Q: What part of the target does this binder cover?

A: A patch of loops, strands and helix where hydrophobic side chains lie beside acidic ones. The target is a nuclear transport factor 2 family protein from Actinomycetes, and the binder is a nanobody. All structures and binding effects here are model predictions, so experiments might show something different.

Q: The target sequence is: MPTATELAQGWVDAANNSDRAAFRALFAPDAVVIDTGRKFEGIDNIERWSDREFIGANMRIEIERIDTKSDGATLHSKVHSDGFNGRAKVEFTVQDGLIHRVHI

The starting nanobody is: DVQLVESGGGVVQPGGSLRLSCVASGYGVSLNGAGWYRQAPGKEREKVAHITYEGKATYADSAKGRFTISRDESKNTVYLQMNSLRPEDTAAYYCRAGVQGGFALYWGQGTLVTVSS

In silico complex, binder last:
């Protein structure tokens, strides 16, 4: 079962490789992504969000640090993309080897 | 509440010029990376130009040497100067931009450019 650190790394690797299948595989079916108050519930909505604003924005992520907790991880990174460029903090909630929530 | 509004499209003869503007509006909005895309009838939408927050521009091969993307941060505006226009440039032109504070990318509604005799 992937650890929270491995799932955070997977998030980064999926973006940097533009790997849609690897991205989808990270999530529980009922997971949620929250981006600055915008909420995308369920894996189908998360994939549509990613195709538009994450993978589809040509994200390039450089990890600065991953902090882990018993139920999650916090990714600190530098991001370059078609839209957002800068430092980002992303919080992951993990259960049973899958991401259940991403808070950006 | 974030909106991108394009303007400056129209009908122009081959060899002519147009300047497109994309203005971002919304409470507290500040543009991040931005670009121009176009879609001709029956074709897929394609990137034309992109400019980073830092001002670094990149262009599609079809646009190099003829189009210039620029930004004015004080006006939350991105421009596309289109020179030496050809009939093949006829398309709907769309602004796509991010804003500070999140990963969101927004699209404008488009402005029509027609290049014909």
């Amino acid at each position: 079962m992937p650890t929270a650190t491995e799932l955070a790394q997977g998030w980064v690797d999926a973006a940097n490789n533009s790997d849609r299948a690897a991205f989808r595989a990270l999530f529980a079916p009922d997971a949620v992504v929250i981006d600055t108050g915008r909420k995308f519930e369920g894996i189908d909505n998360i994939e549509r969000w990613s195709d538009r604003e994450f993978i589809g924005a040509n994200m390039r992520i450089e990890i600065e640090r991953i902090d882990t907790k018993s139920d999650g991880a916090t990714l600190h990174s530098k991001v370059h993309s078609d839209g957002f460029n800068g430092r980002a903090k992303v919080e992951f909630t993990v259960q049973d080897g899958l991401i259940h929530r991403v808070h950006i | 509440d974030v909106q991108l509004v394009e303007s400056g499209g129209g009908v122009v003869q081959p060899g002519g010029s147009l300047r497109l503007s994309c203005v971002a509006s919304g409470y507290g909005v500040s543009l991040n990376g931005a670009g121009w895309y176009r879609q001709a009838p029956g074709k897929e939408r394609e990137k034309v130009a992109h400019i980073t927050y830092e001002g670094k521009a990149t262009y599609a091969d079809s646009a190099k040497g003829r189009f210039t993307i620029s930004r004015d941060e004080s006006k939350n505006t991105v421009y596309l100067q289109m020179n030496s226009l050809r009939p093949e440039d006829t398309a709907a032109y769309y602004c796509r931009a991010g804003v500070q504070g999140g990963f969101a990318l927004y699209w404008g509604q488009g402005t029509l450019v027609t290049v014909s005799s």

With each chain numbered sequentially, without an antibody scheme, what touches what?

A: In the binder's CDR3, F103 rests against target F54, M59, F84, A88 and I104, while R96 forms a salt bridge with target D82. Framework K47 and CDR2's H50 also engage that aspartate, and CDR1 runs along target G83 to N85. Each mutant is compared with its parent, the best design so far.

Q: Take N to R at position 32, G to E at 102 and F to Q at 103. Binder N32 contacts target G83, F84 and N85, G102 grazes target D35, T36 and F84, and F103 meets that hydrophobic cluster. What happens to binding?

A: It is predicted to get much weaker, with no reliable pose. Losing the aromatic ring is a plausible cause, but the mutations aren't separated.

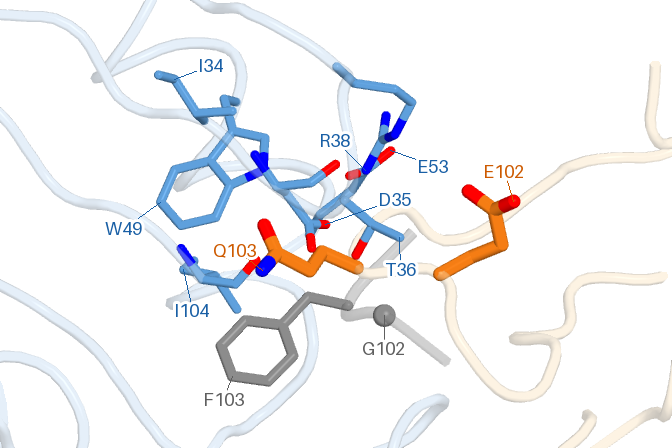
F to Q at 103 and G to E at 102 on the parent's pose, with old side chains gray, new ones orange, and target residues including D35, T36 and I104 blue. Here and below, any dashes link polar atoms that lie close in one sampled model; the description keeps to bonds found in a majority of the models.

Q: Does V to I at position 99, a CDR3 site with no steady target contact, improve binding, or is it a liability?

A: It improves predicted binding, and this mutant becomes the parent. I99 only brushes target F84, while binder N32 loses its packing on target G83, and L105 on target E53 and G83. These contacts don't explain the gain.

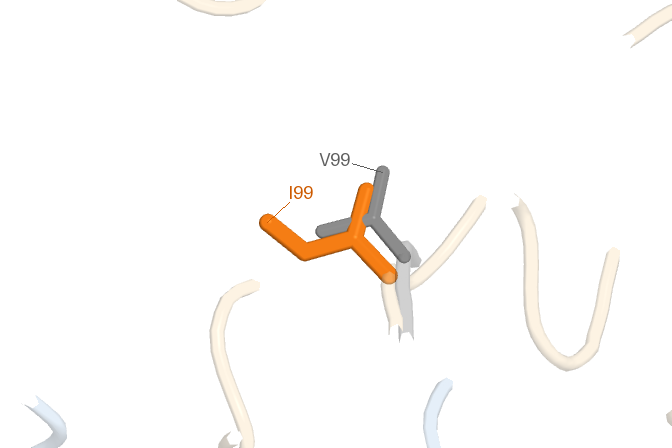
V to I at 99, with no target residue near enough to draw.

Q: What's the verdict on G to R at position 33, A to V at 34 and G to E at 102? In CDR1, G33 shares a backbone hydrogen bond with target G83 and A34 grazes target D82; G102 lies by target D35.

A: Strongly unfavorable in the prediction, with no dependable placement. Arginine may crowd the backbone pairing, though either other mutation could contribute.

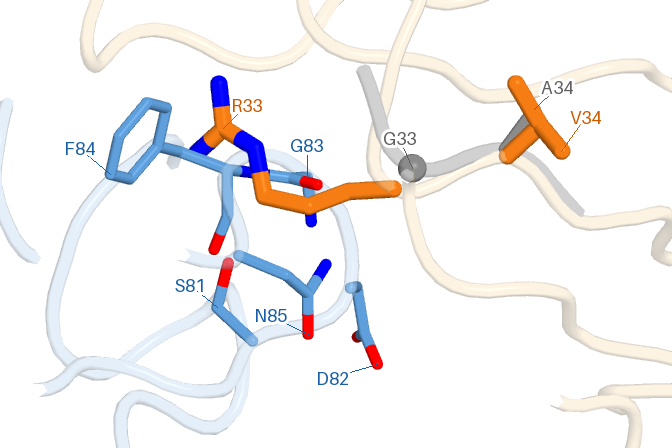
G to R at 33 and A to V at 34 on the parent's pose, beside target S81 to N85.

Q: Consider N to F at position 32, A to R at 34 and A to Y at 104. N32 contacts target F84 and N85, A34 skims target D82, and A104's backbone bonds to target D35. Gain, loss or neutral?

A: A large predicted loss, leaving the pose uncertain. All three side chains grow, so crowding is a reasonable guess.

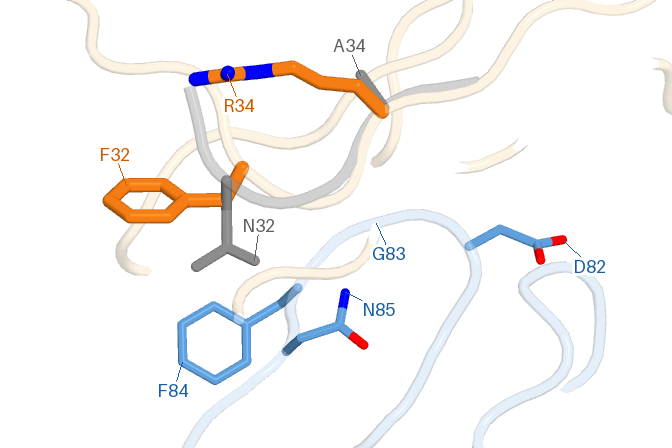
N to F at 32 and A to R at 34 on the parent's pose, near target D82 to N85.

Q: Up, down or flat: how does G to S at position 102 alone affect binding? The glycine lightly touches target D35, T36 and F84.

A: Down, in the model. Serine keeps those touches and also grazes target R38. Binder N32 and L105 gain contacts, but A104 loses its backbone hydrogen bond to target D35. Glycine may permit a loop shape that a side chain disturbs.

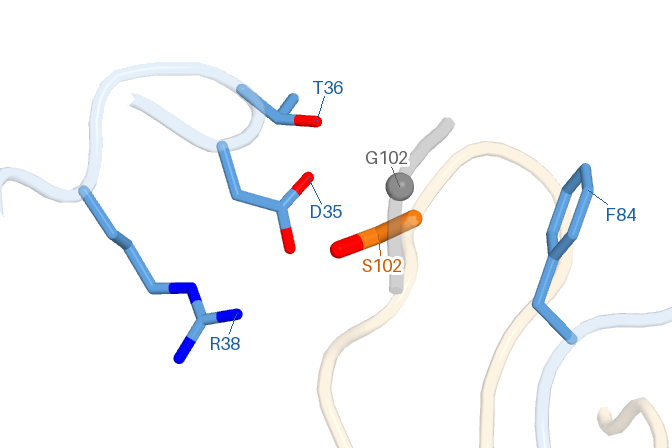
G to S at 102, with target D35, T36, R38 and F84.

Q: What happens with G to D at position 33, E to P at 54 and L to A at 105? G33 pairs with target G83, CDR2's E54 has no stable contact, and L105 lies against target A57 and D82.

A: Predicted binding gets far weaker, and no clear pose emerges. A new acid near target D82, a constrained CDR2 or lost leucine packing could each be responsible.

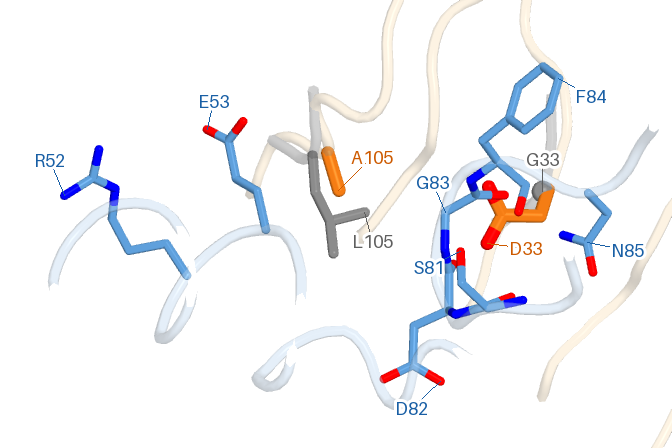
L to A at 105 and G to D at 33 on the parent's pose, with target residues including E53, D82 and G83.

Q: Do Y to W at position 53, G to I at 98 and G to L at 102 help, or are they a liability? The old residues just reach the target: Y53 at N85, G98 at G83, and G102 around D35.

A: They're a major predicted liability, with no trustworthy pose. Light contact need not mean spare room, and replacing both glycines may distort CDR3.

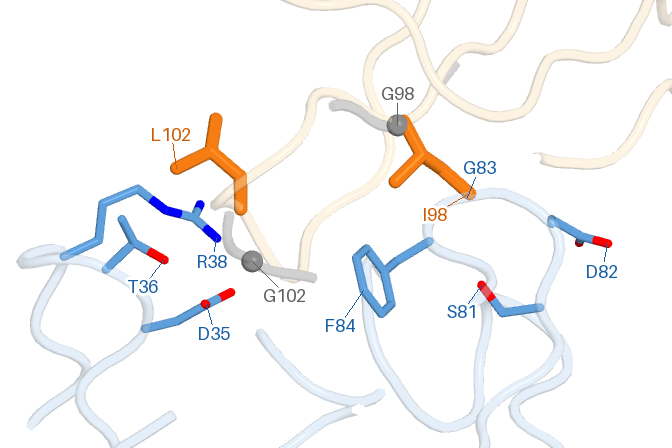
G to L at 102 and G to I at 98 on the parent's pose, near target D35, T36, G83 and F84.

Q: What's the verdict on G to S at position 33, G to S at 101 and G to Q at 102? The backbones of G33 and G101 bond to target G83 and T36 respectively, and G102 also skims T36.

A: Very unfavorable: much weaker predicted binding and no settled pose. Glycine allows backbone angles that other residues resist, which may matter at any of these sites.

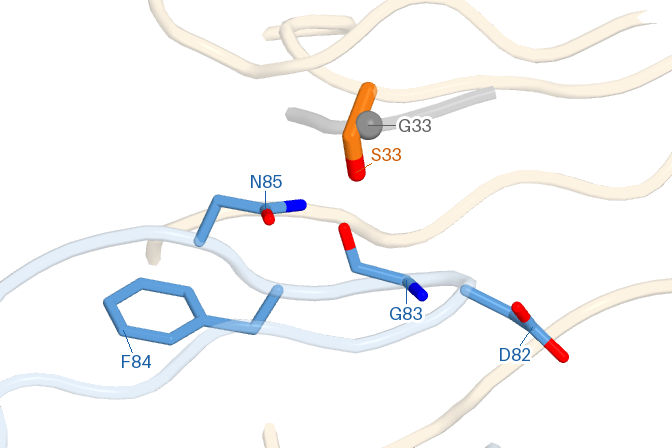
G to S at 33 on the parent's pose, beside target D82 to N85.

Q: How would you label G to N at position 33, G to S at 98 and F to I at 103: gain, loss or neutral? Both glycines meet target G83, and F103 sits in the target's hydrophobic cluster.

A: Loss, and a large one, in a prediction with no reliable pose. Isoleucine is hydrophobic but may lack the ring's reach; the glycine mutations could matter as much.

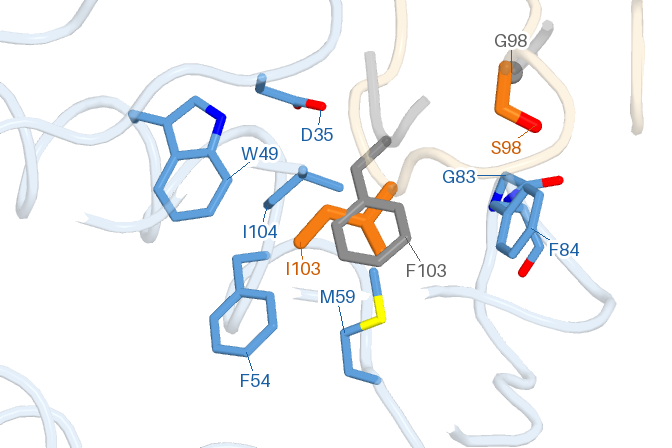
F to I at 103 and G to S at 98, with target residues including F54, M59, G83 and F84.

Q: Up, down or flat for G to D at position 102 alone, where glycine brushes target D35, T36 and F84?

A: Far down, by prediction, and the binder can't be placed with confidence. Since serine also hurts, the site seems to prefer glycine, and aspartate may add repulsion from target D35.

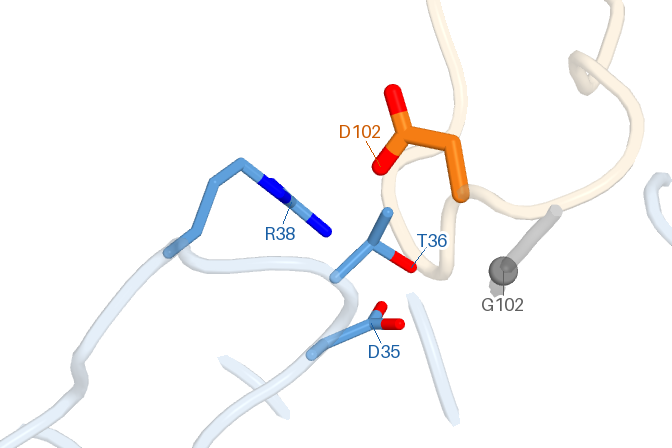
G to D at 102 on the parent's pose, with target D35, T36 and R38.

Q: What happens with N to S at position 32, G to A at 33 and G to M at 102? N32 contacts target F84 and N85, G33 bonds to target G83, and G102 borders target D35.

A: Binding is expected to weaken greatly, with the pose unresolved. Methionine at 102 is a suspect, given the single mutants there, but it isn't isolated.

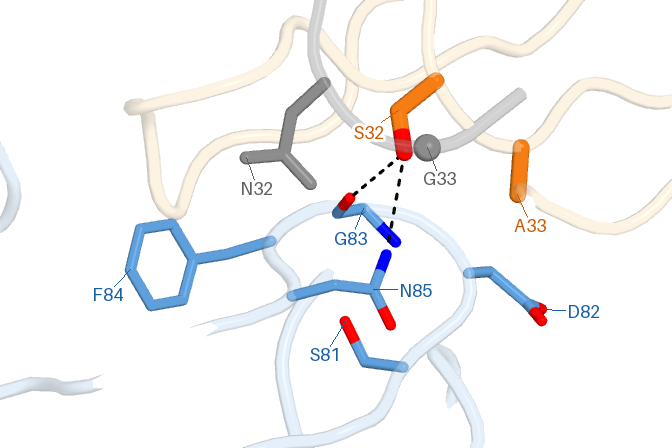
N to S at 32 and G to A at 33, alongside target S81 to N85.

Q: Are G to A at position 33, Q to G at 100 and G to S at 102 an improvement or a liability? G33 pairs with target G83, while Q100 and G102 both graze target F84.

A: A predicted liability. A33 keeps the backbone bond and adds packing against target G83, and binder N32 and F103 gain contacts. However, G101 and A104 lose their backbone bonds to target T36 and D35. The latter loss echoes serine alone at 102, suggesting that it contributes.

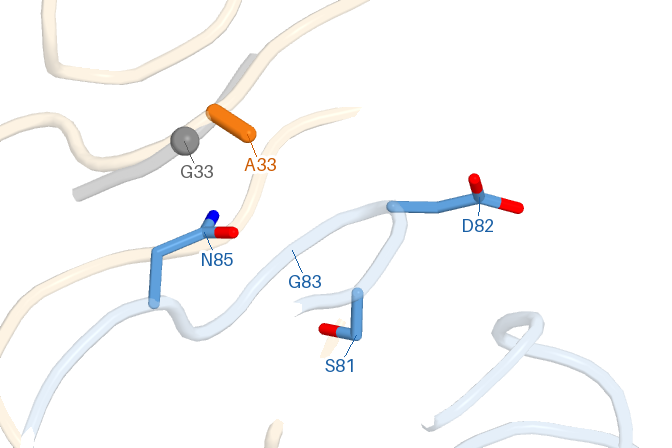
G to A at 33, with target S81, D82, G83 and N85.

Q: What's the verdict on L to F at position 105, where leucine rests against target A57 and D82?

A: Unfavorable, with far weaker computed binding. The ring keeps those contacts and adds target E53 and G83, but binder R96 loses its salt bridge to target D82 and its hydrogen bond to target G56. The extra bulk probably displaces the arginine, trading valuable polar bonds for packing.

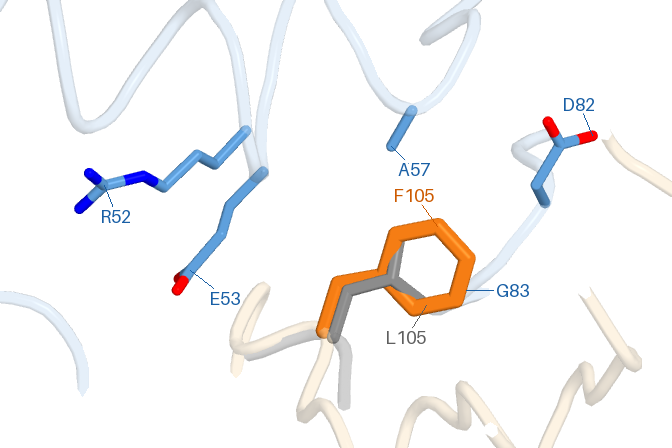
L to F at 105, among target R52, E53, A57, D82 and G83.

Q: Gain, loss or neutral for R to E at position 96, G to Q at 101 and G to L at 102? R96 holds target D82 and G56, G101 bonds to target T36, and G102 grazes it.

A: A heavy predicted loss, without a credible pose. Charge reversal would set an acid against target D82, although the glycine replacements prevent blaming that alone.

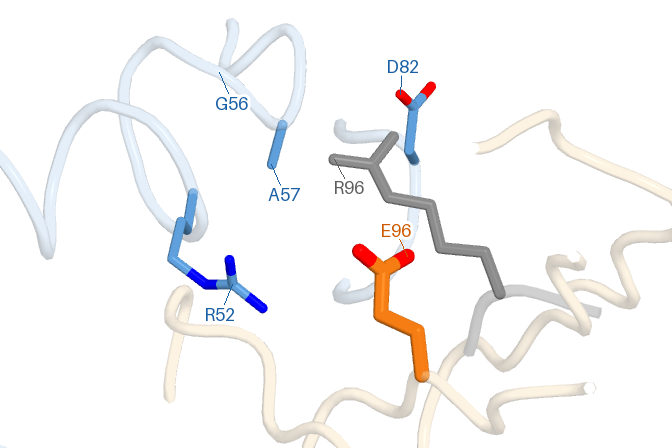
R to E at 96, with target R52, G56, A57 and D82.

Q: Up, down or flat for G to A at position 33, E to D at 54 and T to E at 58? G33 bonds to target G83, and neither CDR2 residue makes lasting contact.

A: Up, in the prediction, so these join I99 in the new parent. A33 keeps the bond and nestles against target G83, while D54 and E58 make no steady contact. Binder Y53 gains a backbone bond to target N85 and L105 regains target E53, though G101 loses its bond to target T36. Alanine's methyl may improve the fit, but the CDR2 mutations could act indirectly.

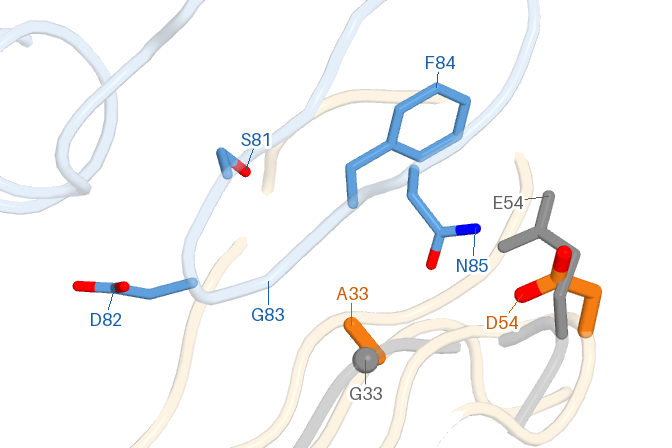
G to A at 33 and E to D at 54, with target S81 to N85.

Q: What happens with R to L at position 96, G to L at 98 and F to R at 103? R96 engages target D82 and G56, G98 skims target G83, and F103's target cluster now includes V79.

A: Modelled binding gets much weaker, with no convincing pose. Removing a salt bridge and putting a charge among hydrophobic residues are both likely costs.

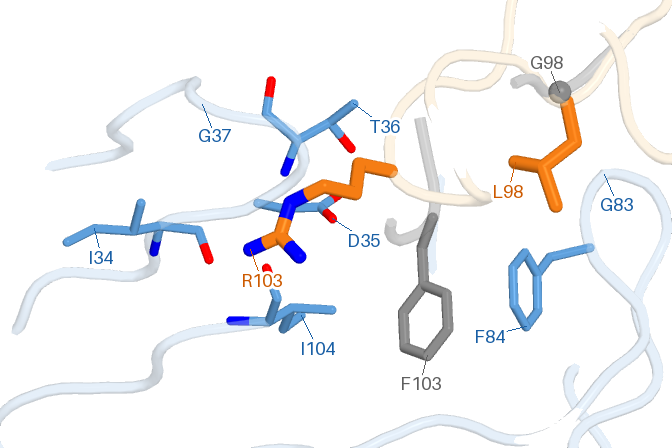
F to R at 103 and G to L at 98 on the parent's pose, near target D35, G83, F84 and I104.

Q: Do H to Y at position 50, F to M at 103 and L to Q at 105 improve binding, or are they a liability? H50 bonds to target D82's backbone, F103 occupies the cluster, and L105 touches target E53, A57 and D82.

A: A severe predicted liability, with the placement in doubt. Tyrosine may not fit histidine's space, and methionine and glutamine may pack less well; their shares are unknown.

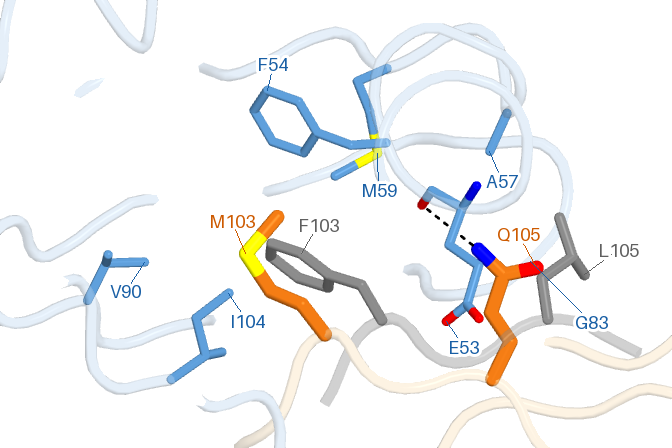
F to M at 103 and L to Q at 105, with target residues including E53, F54, A57 and M59.

Q: Which design comes out best overall?

A: The one carrying G to A at position 33, E to D at 54, T to E at 58 and V to I at 99. Its predicted binding is far better than the start's, with a confidently modelled interface in which I99 now lies against target T36. Its sequence is: DVQLVESGGGVVQPGGSLRLSCVASGYGVSLNAAGWYRQAPGKEREKVAHITYDGKAEYADSAKGRFTISRDESKNTVYLQMNSLRPEDTAAYYCRAGIQGGFALYWGQGTLVTVSS

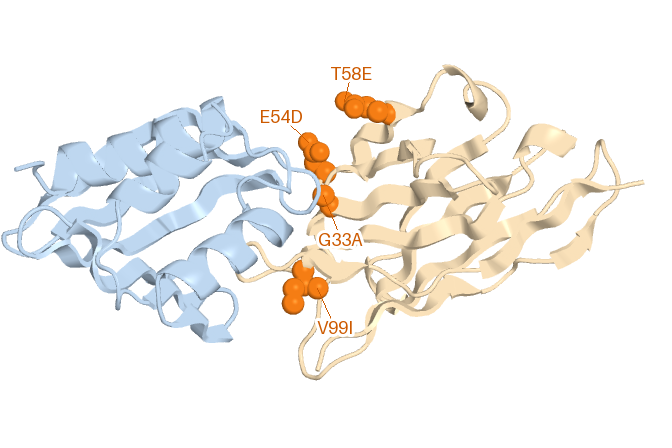
The whole final complex, with the target pale blue, the binder pale orange and the changed side chains as orange spheres.

Q: So what does this target want from a binder?

A: The predictions favor an aromatic F103 in the target's hydrophobic cluster, and R96, K47 and H50 offering salt bridges and a hydrogen bond to target D82. That rests on contacts and combined mutants, since none of these is changed alone. They also favor isoleucine over valine at 99, leucine over phenylalanine at 105, and glycine at 102, which may help A104's backbone reach target D35. Along target G83 to N85, they favor a hydrogen-bonding N32 and a small residue at 33, glycine or alanine.

They argue against side chains at 102, especially acidic ones, against bulk that disturbs R96 and, less certainly, against large residues at 33, 34 and 98. Here, extra packing is not expected to make up for lost polar bonds to target D35 or D82.